# Editing a nanobody against an ASCH domain-containing protein

The target was an ASCH domain-containing protein from Thermodesulfobacteriota.

Target sequence: MARIPLEKALNWALSQAPQLKEGDCLDLLCKKRNRLVRIVKLKKGYRLEERGFFKEDHQAAELKELAKVLARLIAREFPRSHMLWAFKRRA

Starting nanobody, numbered sequentially along the chain: QVQLQESGGGLVQAGGSLRLSCAASGNTSSINSMGWYRQAPGKEREFVAGIYSGSTRYADSVKGRFTISRDNAKNTVYLQMNSLKPEDTAVYYCAAALSTDDDIYWGQGTQVTVSS

Predicted structure:
Amino acid sequence: MARIPLEKALNWALSQAPQLKEGDCLDLLCKKRNRLVRIVKLKKGYRLEERGFFKEDHQAAELKELAKVLARLIAREFPRSHMLWAFKRRA
Amino acid sequence: QVQLQESGGGLVQAGGSLRLSCAASGNTSSINSMGWYRQAPGKEREFVAGIYSGSTRYADSVKGRFTISRDNAKNTVYLQMNSLKPEDTAVYYCAAALSTDDDIYWGQGTQVTVSS
């Protein structure tokens, strides 16, 4: 578990995502941990779980799509955050 | 700090329509997102619809039936609820998220009851 600057969260997640095994995930949380964006590695592609003000699941077939979707979710769920909690979870 | 006041709830027959309103007051310039949640008896409060920077999102159970909108001249959001079903019966809460903290701010709630 680590704190990372908000502006580095997207690149951190994209560097970690190819290393995930099916079922593993990456979590980004705000300081209070009451808003979560989770990236879950699927057999093919990724599922993004948005659990903040909005409650919605998203799909990404590959890394380029993951980057686009994740950037959008970070912007709307972490508008105050200067730092995020970031960690990898094994299934 | 924001205060949220809902209105427009009531009793309606299945297939009918209602329009909910939520007026925000206080530190409204910091509002990042606004939306609606609902809570049926014995269930957890669930996301219904939200608006962020003009973009609207809906829970799957209400897509095509409910429409969220914002009055640009006011700090007011609306939920137009059409084709209402008994399973839409709940207390509907206006919700707001501010850019200045991580909390969700809630209204007092308005009862919507859909009879068969």

All structures and outcomes described here were predicted by a model, and none was checked by experiment.

## CDR3 and CDR1

The first trial, Ser99Gly in CDR3, came out far behind the starting design in the prediction. Ser99 had only grazed target Pro79 and Arg80, yet with glycine the nanobody could not be placed reliably on the target. Such faint contacts did not explain the result, although glycine may have made the loop too flexible to hold its shape. The starting design remained the template, the best design so far and the basis for the next edit.

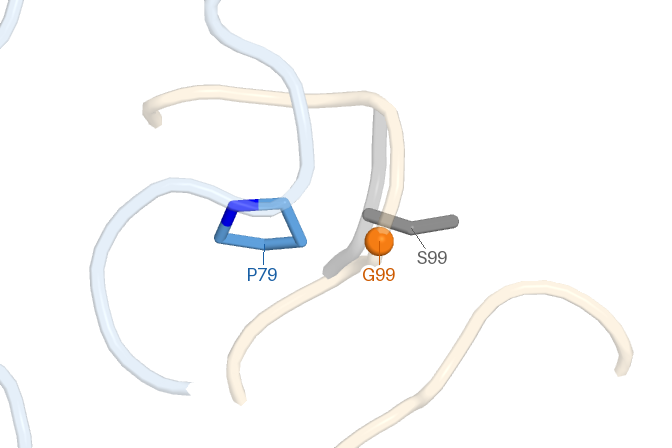
Ser99Gly laid onto the template's pose near target Pro79, with the old side chain in gray, the new residue in orange and the target in blue. These views use one predicted model apiece and draw its polar contacts as dashes; the description keeps to bonds found in a majority of the models.

Ser33Ile, in CDR1, came out ahead in the prediction. Both residues rested against target Phe53 and Phe54, but isoleucine offers a larger nonpolar surface, which probably suited the aromatic rings better than a small hydroxyl group did. Elsewhere in the binder, framework Phe47 gained contact with target Phe53, while Asn32 lost its hydrogen bond to the backbone of target Arg76. Ile33 became part of the template.

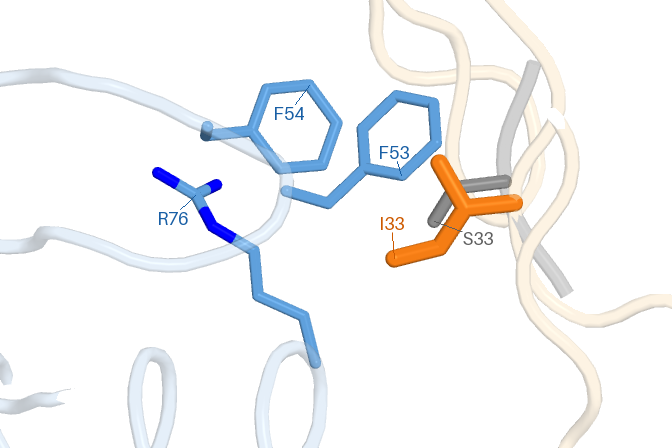
Ser33Ile with target Phe53, Phe54 and Arg76.

With Asp102Ile in CDR3, the design fell behind in the prediction. Aspartate had lain against target Cys30 and Lys32 while its backbone hydrogen-bonded to target Asn34 and Arg35. Isoleucine added packing against Arg35 but lost the bond to Asn34. It also removed a negative charge from a patch rich in lysine and arginine, a plausible cost. The template kept Asp102.

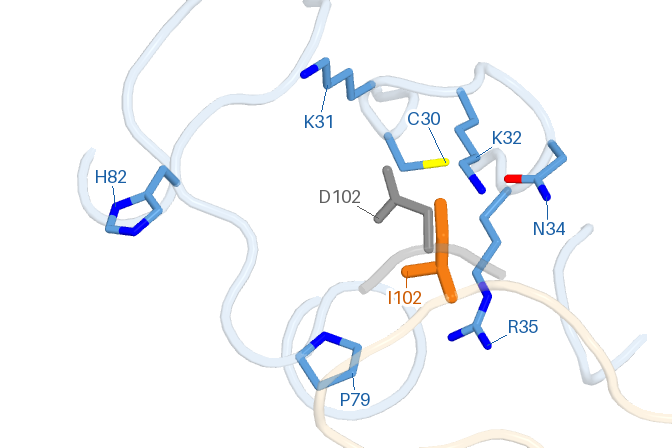
Asp102Ile among target residues including Cys30, Lys31, Lys32, Asn34 and Arg35.

The CDR3 pair Ala97Ser + Ser99Asp came out ahead of the template in the prediction. Ser97 preserved alanine's contact with target Phe53 and added a hydrogen bond to target Arg35. Asp99 settled against target Pro79 and Arg80, which serine had hardly reached, and formed a salt bridge with Arg80. Each edit thus gave a target arginine a polar partner, though their separate contributions could not be told apart. Both were carried forward alongside Ile33.

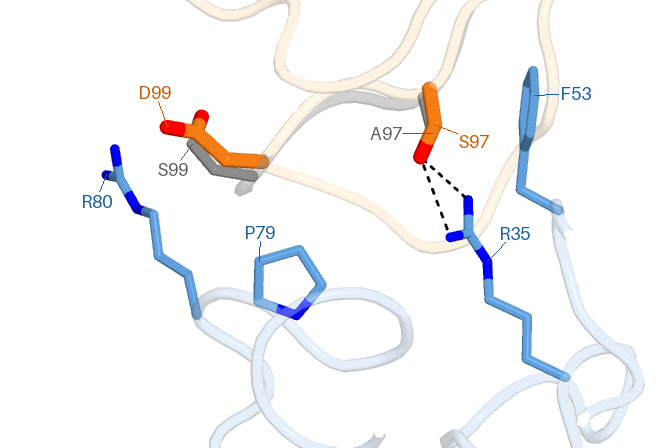
Ala97Ser + Ser99Asp with target Arg35, Phe53, Pro79 and Arg80.

## Around target Lys32

Tyr52Asp + Asp103Asn, spanning CDR2 and CDR3, finished behind in the prediction and was dropped. Binder Tyr52 had leaned on target Phe54 and Arg76, whereas the shorter aspartate scarcely met them. Asn103 kept the backbone hydrogen bond to target Arg35 but replaced the salt bridge to target Lys32 with a hydrogen bond. In addition, binder Arg57 came near the like charge of target Arg72, and binder Asp99 lost its packing. Removal of the aromatic ring was a plausible cause, but the trial did not isolate it.

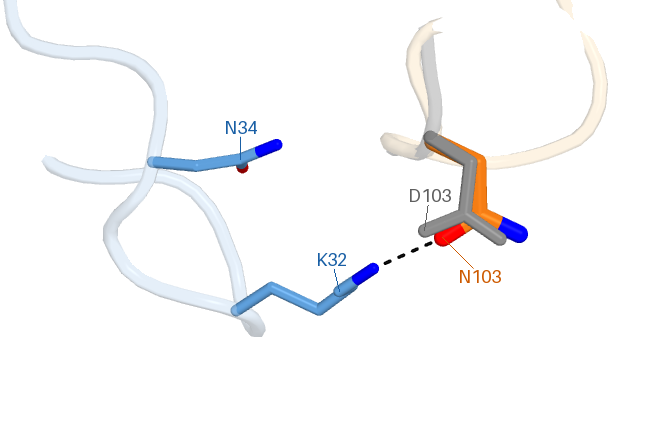
The Asp103Asn edit beside target Lys32 and Asn34.

The prediction put Asp102Val, in CDR3, behind the template. In this template, Asp102 also hydrogen-bonded to the backbone of target Lys31 and Lys32, which valine's hydrocarbon side chain could not do. Valine retained its own backbone bonds to target Asn34 and Arg35 and added packing against Arg35, but binder Asp99 lost its packing and binder Asp103 its backbone bond to Arg35. Taken with the isoleucine result, this suggested that the carboxylate was worth more here than extra nonpolar contact. Asp102 stayed.

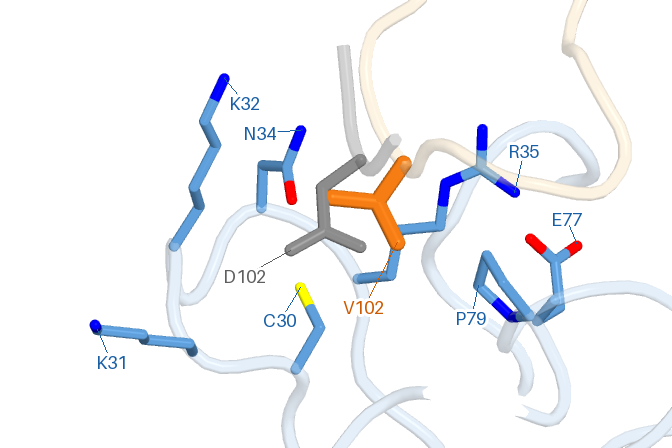
Asp102Val among target residues including Cys30, Lys31, Lys32, Asn34 and Arg35.

## Target Phe53, Phe54 and their surroundings

Ala96Leu, in CDR3, came out about level with the template in the prediction. Leucine, like alanine, made only glancing contact with target Phe53, so its added bulk apparently contributed little to the interface. Binder Asn32 regained its hydrogen bond to the backbone of target Arg76 without evident benefit. The edit was not adopted.

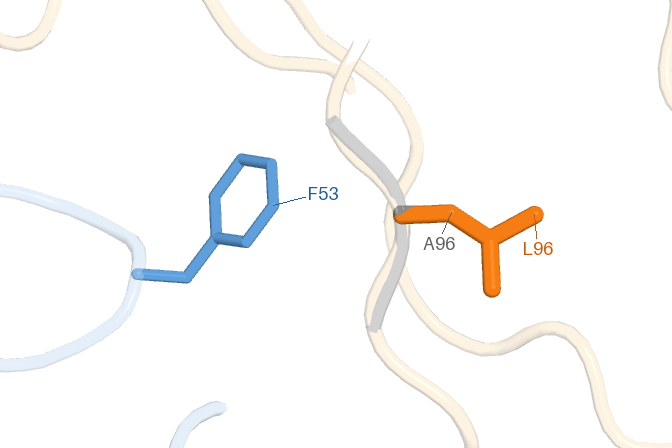
Ala96Leu near target Phe53.

Gly35Val, in CDR1, left the design far behind in the prediction. Binder Gly35 had sat just within reach of target Phe53, and the valine variant had no dependable docked arrangement. Glycine's lack of a side chain may have left room for the target's ring, room that a branched residue would fill. The template kept its glycine.

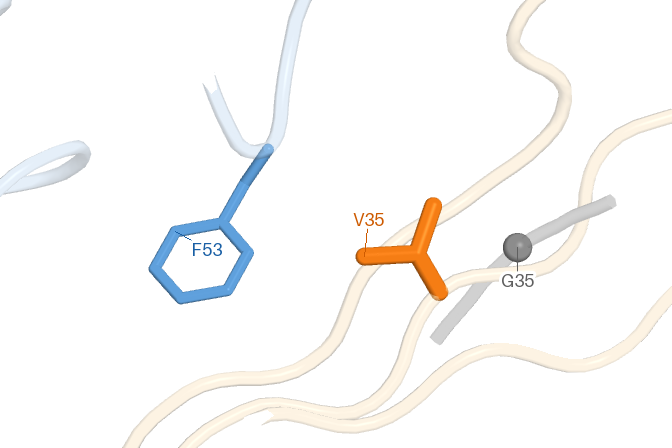
Gly35Val near target Phe53.

Arg57Tyr + Asp99Thr, in CDR2 and CDR3, came out far behind in the prediction. Binder Arg57 had formed a salt bridge with target Glu56, at the price of lying near the positive target Arg76. Tyrosine kept the contact with target Phe54 and rested against Arg76, but gave up the salt bridge. Thr99 likewise lost the bridge to target Arg80 and only skimmed that residue and Pro79. Binder Thr100 gained a backbone bond to Arg80, while binder Tyr37 and Asp102 lost bonds to the target backbone. The loss of charge pairing probably mattered, though neither edit could be blamed alone, and neither was kept.

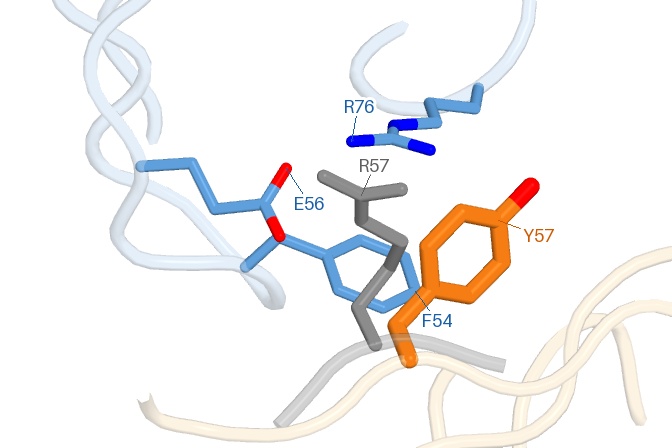
The Arg57Tyr edit with target Phe54, Glu56 and Arg76.

Within CDR2, Gly50Arg + Arg57His fell far behind in the prediction and was discarded. The model found no trustworthy placement for the variant, so its contacts could not be read. Binder Gly50 had lightly touched target Phe53 and Phe54, where a long, charged arginine may have been hard to accommodate. Histidine, shorter than arginine and mostly neutral, would also be a poorer partner for target Glu56. Either change could have been responsible.

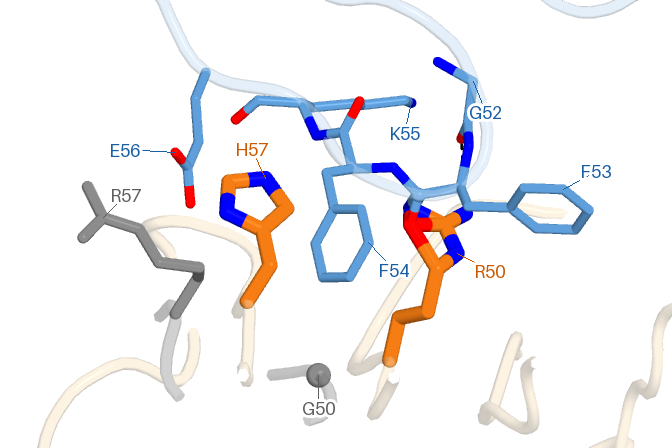
Gly50Arg + Arg57His with the target stretch from Gly52 to Glu56.

The CDR3 edit Leu98Phe came out neither clearly ahead nor behind in the prediction. Both side chains merely brushed target Pro79. The position seemed to lie at the margin of the interface, where exchanging one large nonpolar residue for another made little difference. Leu98 remained in the template.

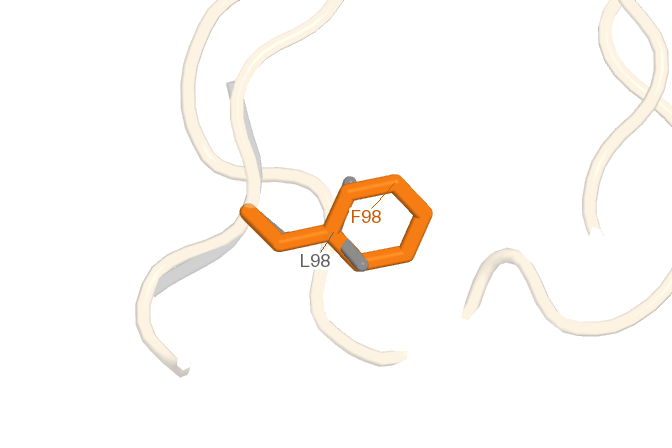
Leu98Phe, with no target residue close enough to be drawn.

Ile33Glu + Tyr52Phe, in CDR1 and CDR2, ended far behind in the prediction, with no reliable model of the complex. Glutamate introduced a charge where isoleucine had covered target Phe53 and Phe54, and burying a carboxylate against nonpolar rings is generally costly. Phenylalanine removed only the hydroxyl of the tyrosine that had met target Phe54 and Arg76. Chemistry made glutamate the likelier cause, but the paired edits could not establish that. The template was unchanged.

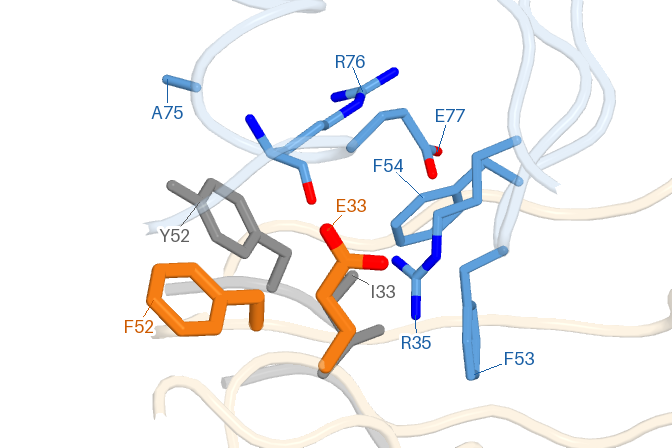
Ile33Glu + Tyr52Phe laid onto the template's pose, with target residues including Phe53, Phe54 and Arg76.

## The flanks of CDR3 and target Arg35

In the prediction, the CDR3 pair Ala96Met + Ser97Asp came out far behind. Ala96 had hardly touched target Phe53, whereas Ser97 had lain against that ring and hydrogen-bonded to target Arg35. The variant could not be docked with confidence. Since position 96 had tolerated leucine, suspicion fell on the new charge beside Phe53, although methionine was not tested alone. Both edits were set aside.

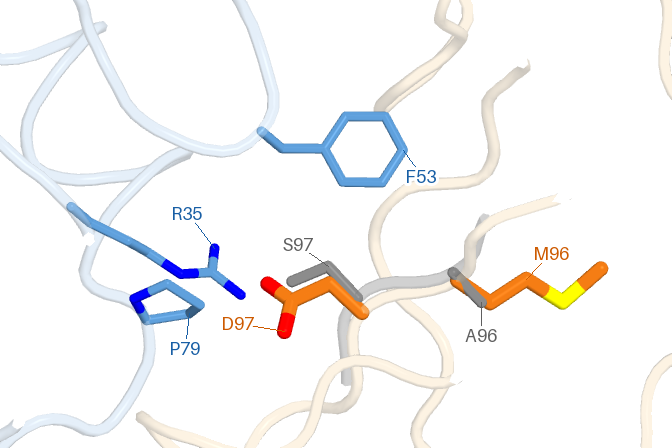
Ala96Met + Ser97Asp laid onto the template's pose, with target Arg35, Phe53 and Pro79.

Ile104Tyr, near the end of CDR3, put the design far behind in the prediction. Isoleucine had been among the binder side chains gathered around target Phe53, and with tyrosine no convincing complex emerged. The longer, rigid side chain may have crowded the target's ring. Ile104 was retained.

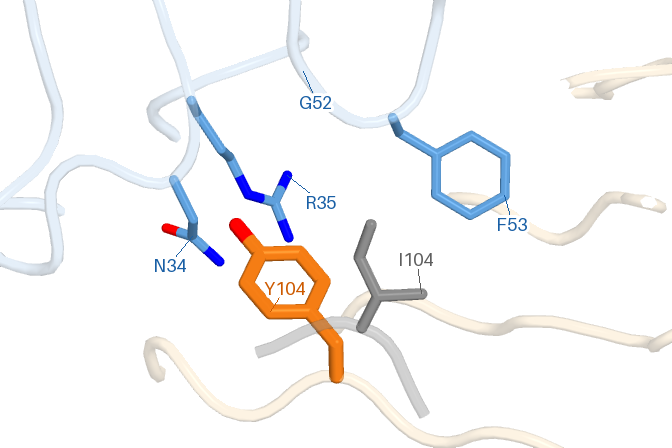
Ile104Tyr laid onto the template's pose, with target Asn34, Arg35, Gly52 and Phe53.

The neighboring CDR3 edits Asp103Thr + Ile104Val came out far behind in the prediction and were not kept. The variant's position on the target was uncertain. Threonine could not have reproduced the salt bridge to target Lys32, and valine offered less surface to target Phe53. Together with the tyrosine result, this was consistent with a narrow size preference at position 104, though threonine may also have been responsible.

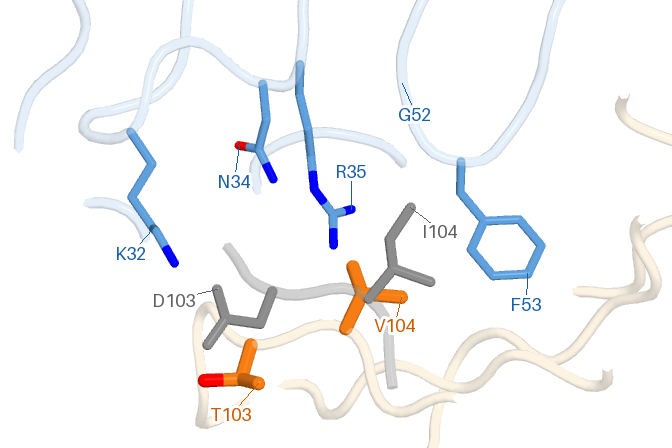
Asp103Thr + Ile104Val laid onto the template's pose, with target residues including Lys32, Arg35 and Phe53.

Asp103Ser, in CDR3, ran about even with the template in the prediction. Serine exchanged the salt bridge with target Lys32 for a hydrogen bond and preserved the backbone bond to target Arg35. The charge at position 103 therefore seemed dispensable, hinting that its loss alone had not caused the earlier setbacks involving this position. The template kept Asp103.

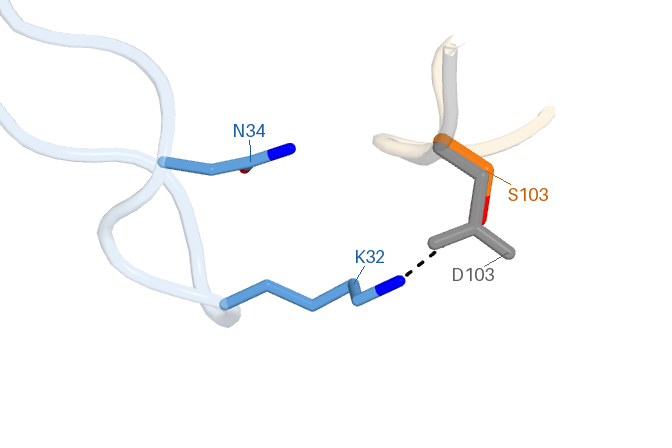
Asp103Ser beside target Lys32 and Asn34.

Tyr52Trp + Ser97Asp, in CDR2 and CDR3, came out far behind in the prediction. Tryptophan maintained contact with target Phe54 and Arg76 and reached Ala75 as well. Asp97 stayed against target Phe53 and formed a salt bridge with target Arg35, and binder Asp102 gained one with target Arg80. However, Asp102 lost its bonds to the backbone of target Lys31 and Lys32, and binder Asp99 no longer lay against Arg80. These mixed changes did not clearly explain so large a setback. Both trials containing Asp97 fared badly, suggesting that it disturbed the seating of CDR3, but it was never tested alone. Neither edit was adopted.

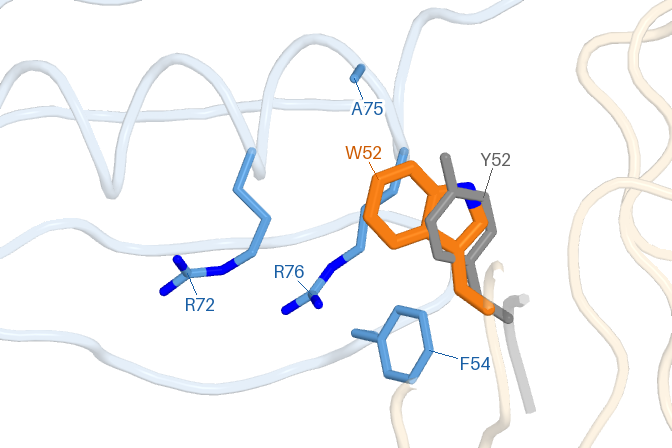
The Tyr52Trp edit with target Phe54, Arg72, Ala75 and Arg76.

## The whole interface

The best design carried Ser33Ile + Ala97Ser + Ser99Asp. It came out far ahead of the starting nanobody in the prediction, and its interface was modelled with moderate confidence.

Final sequence: QVQLQESGGGLVQAGGSLRLSCAASGNTSSINIMGWYRQAPGKEREFVAGIYSGSTRYADSVKGRFTISRDNAKNTVYLQMNSLKPEDTAVYYCAASLDTDDDIYWGQGTQVTVSS

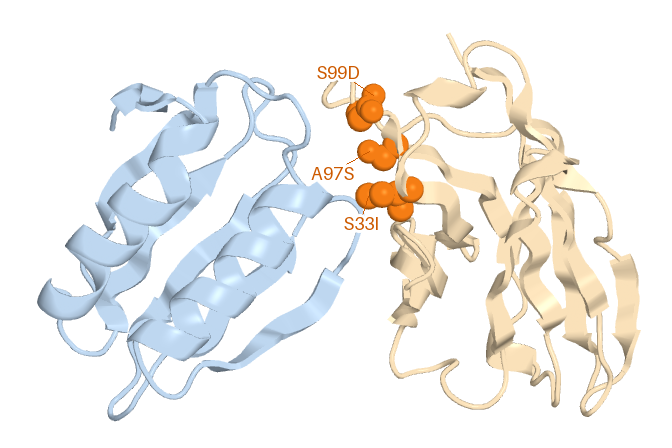
The whole final complex, with the target in pale blue, the binder in pale orange and the side chains changed from the start as orange spheres.

The predictions favored a closely fitted, largely nonpolar surface around target Phe53 and Phe54. The binder supplied it with aliphatic Ile33 and Ile104, aromatic Phe47 and Tyr52, and small Ala95, while framework Tyr37 hydrogen-bonded to the adjoining target backbone and Lys55. Around this core, the favored design matched target charges with polar partners: binder Ser97 with target Arg35, Asp99 with target Arg80, Arg57 with target Glu56, and Asp102 with the backbone of the target's Lys31 and Lys32 loop. Binder position 103 accepted serine as well as aspartate, and larger nonpolar residues at 96 and 98 brought no gain.

The predictions argued against glycine at binder position 99, valine in place of Gly35, tyrosine at 104 and branched nonpolar residues at 102. Less certainly, because the evidence came from paired edits, they disfavored acidic residues at 33, 52 and 97, arginine in place of Gly50, and removal of the salt bridges at 57 and 99.